Antibody Fv variants against endoribonuclease YbeY

The target was endoribonuclease YbeY from Candidatus Amesbacteria, and the sequence used may represent a single domain of it.

Target sequence: MINTVIINELGYKVDRDGLLAAVEETIRSKGVKERTEIVISLVDEAEMKKLHKQYMETDETTDVLSFPLEFDRVYPDGITRLGDIAVCVPVAERQARENGRSIQEEINFLVRHGAMHLLGVHHE

The site combined a helix, neighbouring strands and several loops, offering hydrophobic side chains bordered by acidic ones.

Starting Fv: VH: QVQLQESGPGLVKPSQTLSLTCSFSGWSSKRTLGVLGWIRQPSGKGLEWLAYIYRNDKKRYNPSLKSRLTISKDTSKNQVSLKITSVTAADTAVYFCARLFPFRLIYWGQGTLVTVSS VL: DIQMTQSTSSLSASVGDRVTITCRASQRISYYLAWYQQKPGKAVKLLIYYASLLQSGVPSRFSGSGSGTDYTLTISSLQQEDFATYFCQQSYQGSPTFGQGTKLEIK

Here is the predicted structure of the unmutated complex.
Amino acid sequence: MINTVIINELGYKVDRDGLLAAVEETIRSKGVKERTEIVISLVDEAEMKKLHKQYMETDETTDVLSFPLEFDRVYPDGITRLGDIAVCVPVAERQARENGRSIQEEINFLVRHGAMHLLGVHHE
Amino acid sequence: QVQLQESGPGLVKPSQTLSLTCSFSGWSSKRTLGVLGWIRQPSGKGLEWLAYIYRNDKKRYNPSLKSRLTISKDTSKNQVSLKITSVTAADTAVYFCARLFPFRLIYWGQGTLVTVSS
Amino acid sequence: DIQMTQSTSSLSASVGDRVTITCRASQRISYYLAWYQQKPGKAVKLLIYYASLLQSGVPSRFSGSGSGTDYTLTISSLQQEDFATYFCQQSYQGSPTFGQGTKLEIK
């Protein structure tokens, strides 16, 4: 019972089912079994710069930014809230070209990375 | 369960410093807390944000009050504190702490009333 | 900072009514708008975020809409428990700022 909210106001072309699967696989791989919520925002470079400047939540690059809550606690309504992820799609497009993979593969990679960070995994 | 609890003096005399503490319980002590902030509501009036503090210790203050405000956090105690210097009757309000996220304030404390009176 | 204006300070309605509360920003806020419910003696409750997304556990009779500078909260069928004050809040840039509030009184 994982509720993944995707914010895509700019209308980026993404495979929603692929994105949801990537998030859910990552969350389940860390043993999270409760009612869980995560928010993913797909943003442009201007928005990513604004978010990074305004919140400074992590030292991550401009491609993905995460805003963690507590992954091992429940809120009074019984929901575990992981937090929010912002993915800069134009940066992901450039990285996809540099890495020789599809834009969708790159976005999925960035979302997995952000989800791991919300789950308390800090690395690469 | 996740909880936010404000703690304050109840009554403060004019010209003194008001000190508030927001304590978190049911949250992982291993995680740096997200953006945390203070909001106040004078009786019968709207909500006014005061200050918030980021995970990396960056701070933001309401410009109209900035000279009187100090926000700090103690991650080992899961606490965020606010000080307001040189208080007057205009500082009488209910004070809330809250979690700030890019799109919303996810969770608010119950609030604590502070009265400034001689 | 971005000014948020709720031009109606008080609104009266009956149980079952459709109620609309409006909020205007002093500049475009790109859907970075939230709605809150405040009842006397109770914690402030998030209803709507990103202009139209319903917070988990909030009844579906609540909805949000709008764009640019103009946003609305709608209660499709007012219930007794909806008597409260409602605030909008922007998180687009700078520090979060709030509307003045709209008190909903049930006849």

Numbering is sequential along each chain rather than by an antibody scheme. Binder residues are labelled heavy-chain or light-chain. At the outset, the third heavy-chain loop, CDR-H3, lay against target Y55, F67 and D84, while the light chain reached target I7, E9, E47 and K50. All structures were predicted, and the outcomes reflect their computed interface scores, not measurements. The starting Fv was the first lead, and each variant was built on and compared with the current lead.

1. Light-chain G to D at position 94, in CDR-L3, gave a large predicted gain. The glycine backbone had hydrogen-bonded to target Q54, whereas the aspartate only grazed that residue, and heavy-chain F103 lost its packing against target S41. These contacts did not explain the improvement. The variant became the current lead.

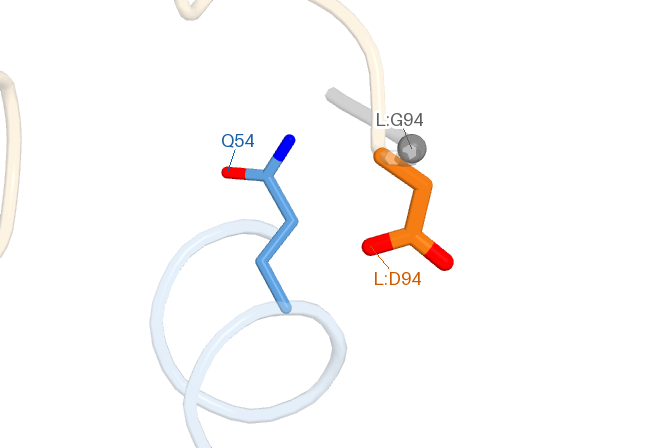
Light-chain G to D at position 94 beside target Q54, with the old side chain in gray, the new one in orange and the target in blue. Only one of the repeated predictions is pictured each time, with dashes for its possible hydrogen bonds; the description keeps to bonds found in a majority of the models.

2. Heavy-chain P to F at position 102, in CDR-H3, was predicted to be severely damaging. The proline had rested against target Y55 and F67, but the variant could not be placed reliably on the target. A phenyl ring may have been too bulky here, although the uncertain structure left that unconfirmed.

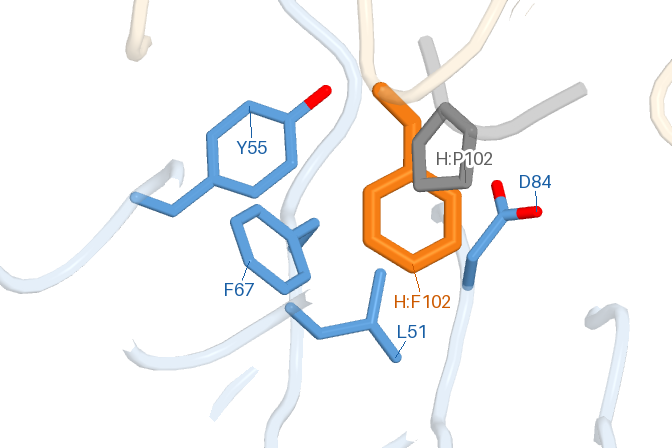
Heavy-chain P to F at position 102, with target L51, Y55, F67 and D84.

3. Heavy-chain Y to F at position 54, in CDR-H2, together with heavy-chain P to F at position 102, ranked far lower. Without its hydroxyl, heavy-chain residue 54 still lay against target Q54 and Y55 but lost its hydrogen bond to the Q54 backbone. Heavy-chain F102 met target L51, F67 and D84 and gave up the proline's contact with Y55. Backbone-mediated bonds to target R73 and V74 also disappeared. Since the substitution at 102 had caused a large loss alone, the missing hydroxyl could not be blamed.

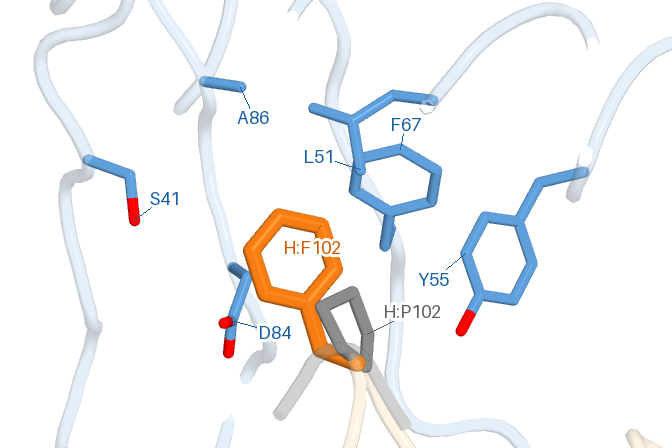
Heavy-chain P to F at position 102, with target S41, L51, Y55, F67, D84 and A86.

4. Heavy-chain R to K at position 99, in CDR-H3, was far inferior by the score. The arginine had formed a salt bridge with target E70, and with lysine no dependable binding arrangement emerged. Because the charge was preserved, the reach or hydrogen-bonding geometry of arginine probably mattered.

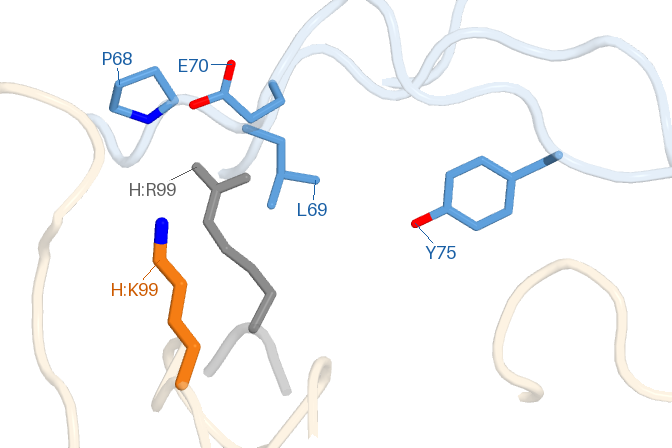
Heavy-chain R to K at position 99, with target P68, L69, E70 and Y75.

5. Heavy-chain R to L at position 31, in CDR-H1, was expected to hurt. In the current lead, the arginine lay along target P68 and F71 and hydrogen-bonded to the L69 backbone. Leucine made no consistent contact, plausibly because its side chain is shorter and cannot donate a hydrogen bond.

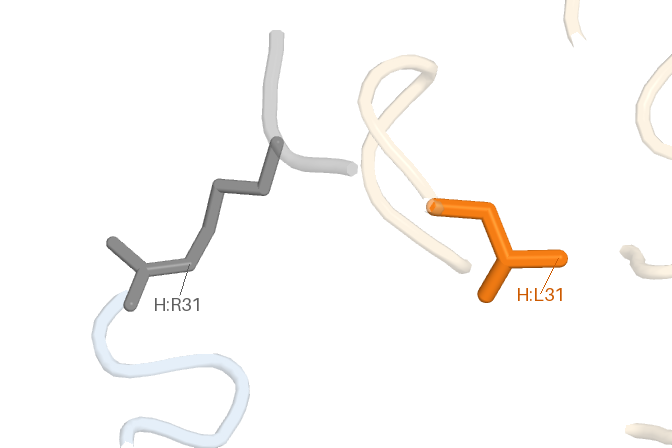
Heavy-chain R to L at position 31, with the old binder laid onto the new pose.

6. Pairing heavy-chain R to V at position 31 with heavy-chain F to R at position 103, in CDR-H3, produced a large predicted loss. Valine replaced the original arginine's contacts with only a faint touch on target E70, and the new arginine met target L51 where phenylalanine had met I7. The Fv shifted, gaining light-chain hydrogen bonds to target E9 and D84 but losing heavy-chain ones to Q54 and V74. The effects of the two substitutions could not be separated.

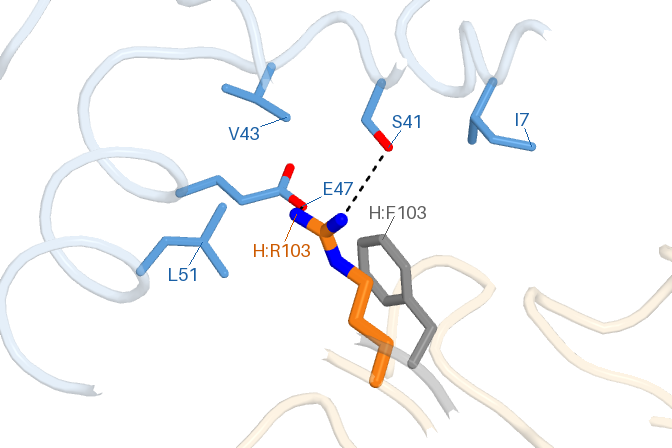
Heavy-chain F to R at position 103, with target I7, S41, V43, E47 and L51.

7. Heavy-chain R to Y at position 104, in CDR-H3, ranked far below the current lead. The arginine had formed a salt bridge with target D84, and the tyrosine variant yielded no trustworthy placement. A neutral ring presumably could not replace a positive charge beside this carboxylate.

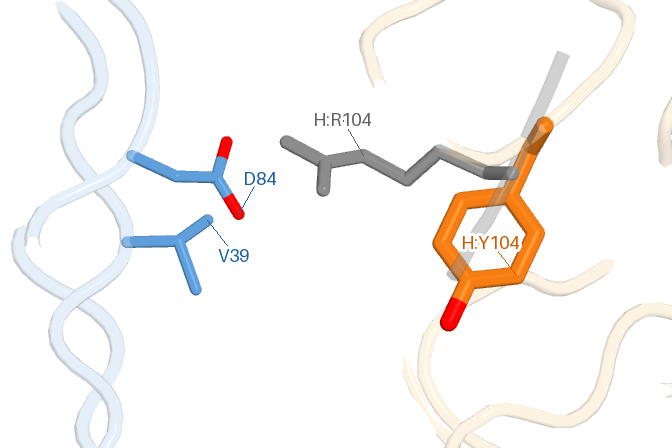
Heavy-chain R to Y at position 104, with target V39 and D84.

8. Heavy-chain F to L at position 103, combined with light-chain Q to Y at position 55 in CDR-L2, was predicted to be strongly damaging. Leucine lost the contact with target I7 and only brushed L51 and Y55. The new tyrosine settled against target R81, which glutamine had scarcely reached. The Fv moved, bringing light-chain Y31 onto target I7 but breaking heavy-chain bonds to target R73 and V74. Either substitution could have been responsible.

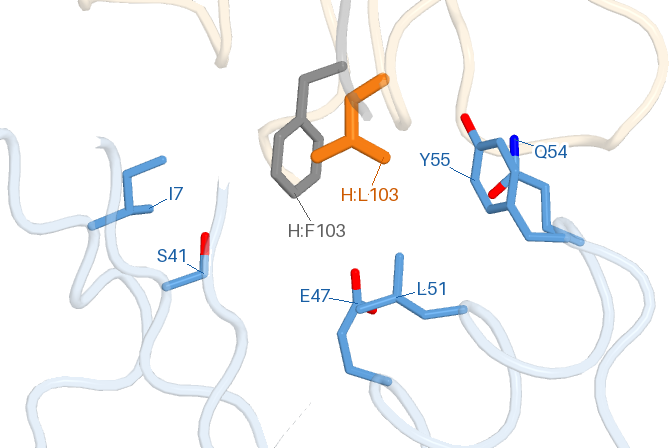
Heavy-chain F to L at position 103, with target I7, S41, E47, L51, Q54 and Y55.

9. A large predicted loss followed heavy-chain R to Q at position 60, in CDR-H2. Neither side chain contacted the target consistently. Elsewhere, heavy-chain N56 gained packing against target E57, and light-chain Y31 lost a hydrogen bond to target E9. Removing a positive charge might have mattered against this acidic target, but the contacts offered no clear explanation.

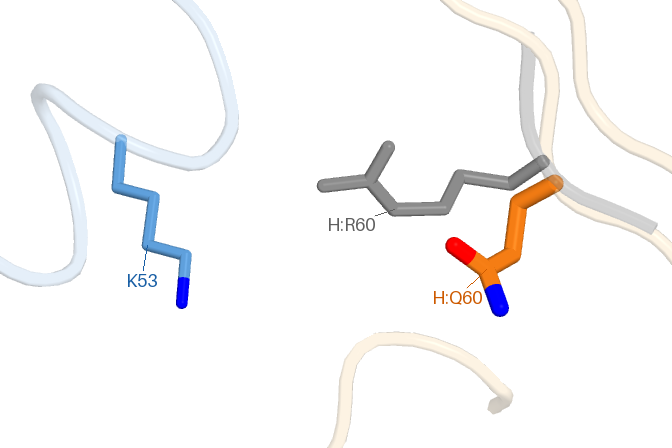
Heavy-chain R to Q at position 60, with target K53.

10. Light-chain S to D at position 91, in CDR-L3, was inferior by the score. Serine had only skimmed target Q54, while aspartate hydrogen-bonded to target Y55. However, the Fv shifted, detaching heavy-chain V2 from target V74 and Y75, and heavy-chain F103 from target I7. The new bond apparently did not repay the rearrangement.

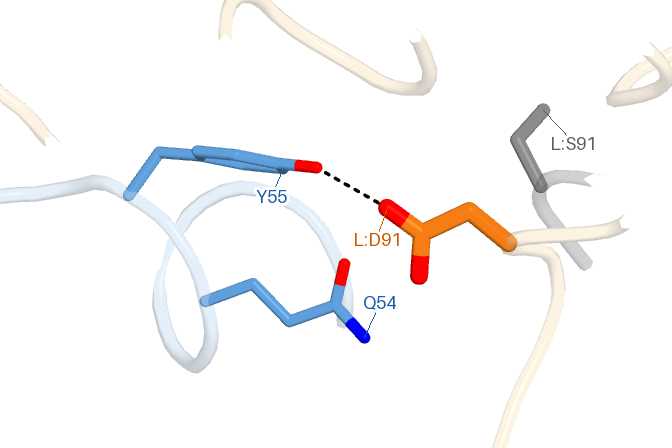
Light-chain S to D at position 91, with target Q54 and Y55.

11. Heavy-chain V to I at position 35, in CDR-H1, with heavy-chain F to G at position 103, was predicted to be advantageous. The larger isoleucine packed against target Y55, which valine had hardly reached. Glycine surrendered the contact with target I7, but its backbone hydrogen-bonded to that same Y55. CDR-H2 gained contacts with target E57, while bonds to target R73 and V74 were lost. Closer engagement of target Y55 may explain the gain, though neither substitution was tested alone. Both joined light-chain D94 in the current lead.

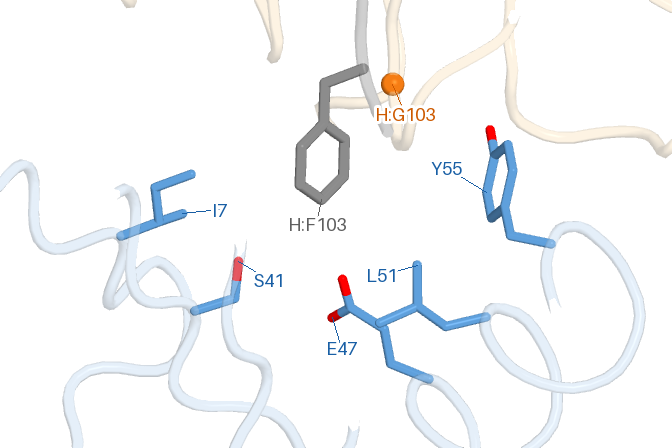
Heavy-chain F to G at position 103, with target I7, S41, E47, L51 and Y55.

12. Light-chain S to A at position 91 and Y to R at position 92, both in CDR-L3, together ranked far lower. In the current lead, their backbones hydrogen-bonded to target Q54 and K50, respectively. Alanine made no lasting contact, and arginine formed a salt bridge with target E47 and a hydrogen bond to Q54. Those interactions arose in a different binding orientation, so they did not simply add to the existing interface.

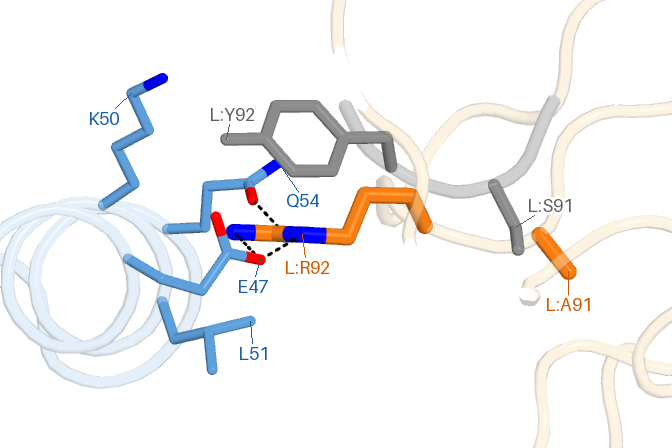
Light-chain S to A at position 91 and Y to R at position 92, with target E47, K50, L51 and Q54 and the old binder laid onto the new pose.

13. Heavy-chain F to D at position 101, in CDR-H3, plus light-chain Y to Q at position 92, was expected to hurt badly. The phenylalanine had nestled among target F67, P68, L69, G83 and D84, and the tyrosine backbone had bonded to target K50. No reliable complex was obtained. A carboxylate would probably suit this largely nonpolar patch poorly, especially beside target D84, but the light-chain substitution may also have contributed.

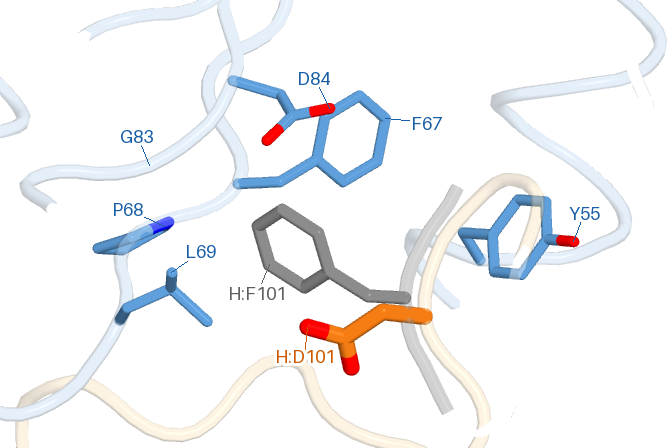
Heavy-chain F to D at position 101, with target Y55, F67, P68, L69, G83 and D84.

14. Heavy-chain P to I at position 102 was predicted to be tolerated, ranking about level with the current lead. Isoleucine retained the packing against target Y55 and F67 and added L51 and D84. Proline's ring therefore seemed dispensable, and the earlier loss with phenylalanine more likely reflected size or shape. The substitution was not carried forward.

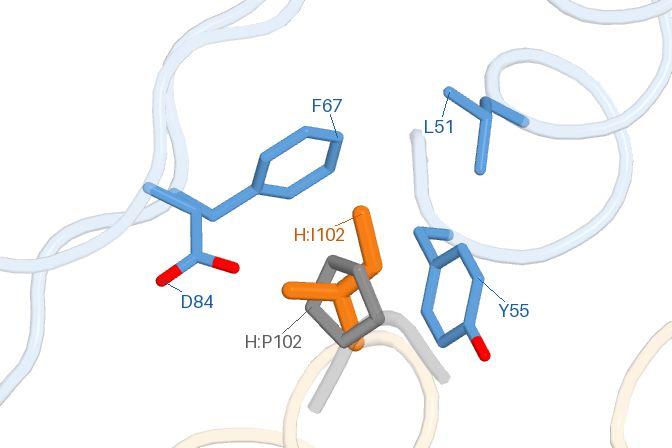
Heavy-chain P to I at position 102, with target L51, Y55, F67 and D84.

15. Heavy-chain Y to G at position 54 left the ranking essentially unchanged. Glycine lost the tyrosine's packing against target Q54, Y55 and E57 and its bond to the Q54 backbone. Target E57 changed partners, leaving heavy-chain R55 and N56 for packing with heavy-chain I35 and a salt bridge with heavy-chain R99. That exchange may have offset the missing ring. The current lead kept its tyrosine.

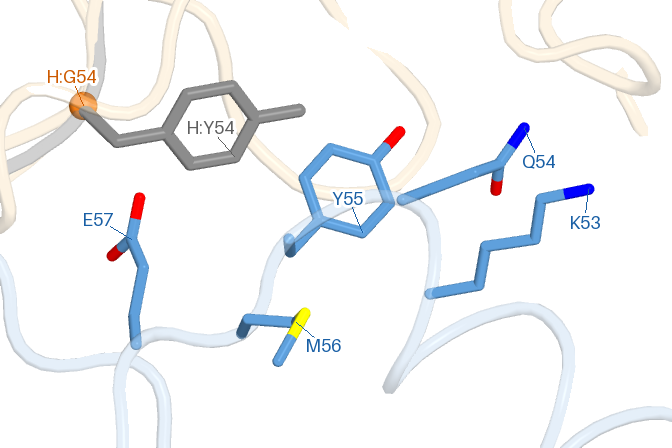
Heavy-chain Y to G at position 54, with target K53, Q54, Y55, M56 and E57.

16. Light-chain L to Y at position 53, in CDR-L2, was superior by the score. Leucine had touched only target I7, whereas tyrosine covered V5, I7 and E9 and hydrogen-bonded to E9. A ring with a polar tip plausibly suited this hydrophobic strand and its acidic neighbour. Heavy-chain contacts with target R73, V74 and P76 returned, while CDR-H2 backbone bonds to target E57 and a salt bridge between light-chain D94 and target K53 were lost. The substitution was retained.

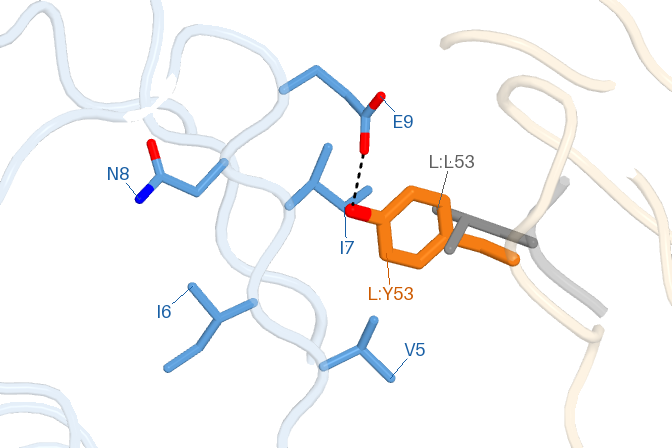
Light-chain L to Y at position 53, with target V5, I6, I7, N8 and E9.

Variant 16 was the best overall, carrying heavy-chain I35 and G103 with light-chain Y53 and D94. It ranked far higher than the start, and its interface was predicted with confidence.

Final Fv: VH: QVQLQESGPGLVKPSQTLSLTCSFSGWSSKRTLGILGWIRQPSGKGLEWLAYIYRNDKKRYNPSLKSRLTISKDTSKNQVSLKITSVTAADTAVYFCARLFPGRLIYWGQGTLVTVSS VL: DIQMTQSTSSLSASVGDRVTITCRASQRISYYLAWYQQKPGKAVKLLIYYASYLQSGVPSRFSGSGSGTDYTLTISSLQQEDFATYFCQQSYQDSPTFGQGTKLEIK

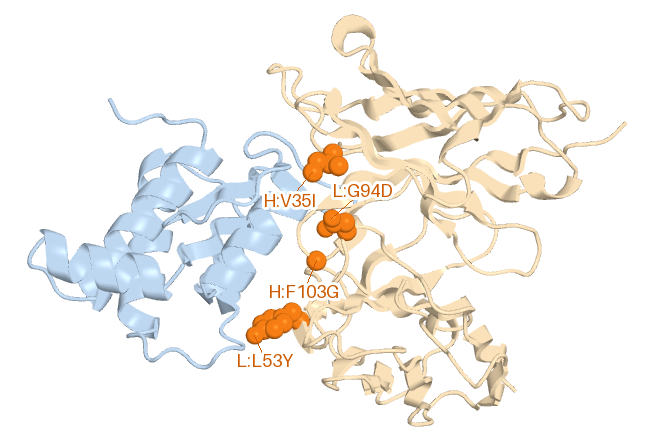
The final complex, with the target in pale blue, the binder in pale orange and side chains that differ from the start as orange spheres.

The predictions favored an interface centred on CDR-H3. Heavy-chain R99 and R104 paired with target E70 and D84, while heavy-chain F101 and either proline or isoleucine at 102 covered the patch around target F67. Heavy-chain I35 and G103 were favored as a pair around target Y55, as was tyrosine at light-chain 53 over target V5, I7 and E9. Arginine was preferred at heavy-chain 31, and heavy-chain R60 and light-chain D94 were preferred for less evident reasons. Heavy-chain 54 could do without its ring.

The predictions argued against replacing those arginines, even with lysine at heavy-chain 99, and against phenylalanine at heavy-chain 102 or aspartate at light-chain 91. Aspartate at heavy-chain 101 and replacements of light-chain Y92 were also suspect, though tested only in combinations. Variants that displaced the Fv ranked lower despite their new polar contacts.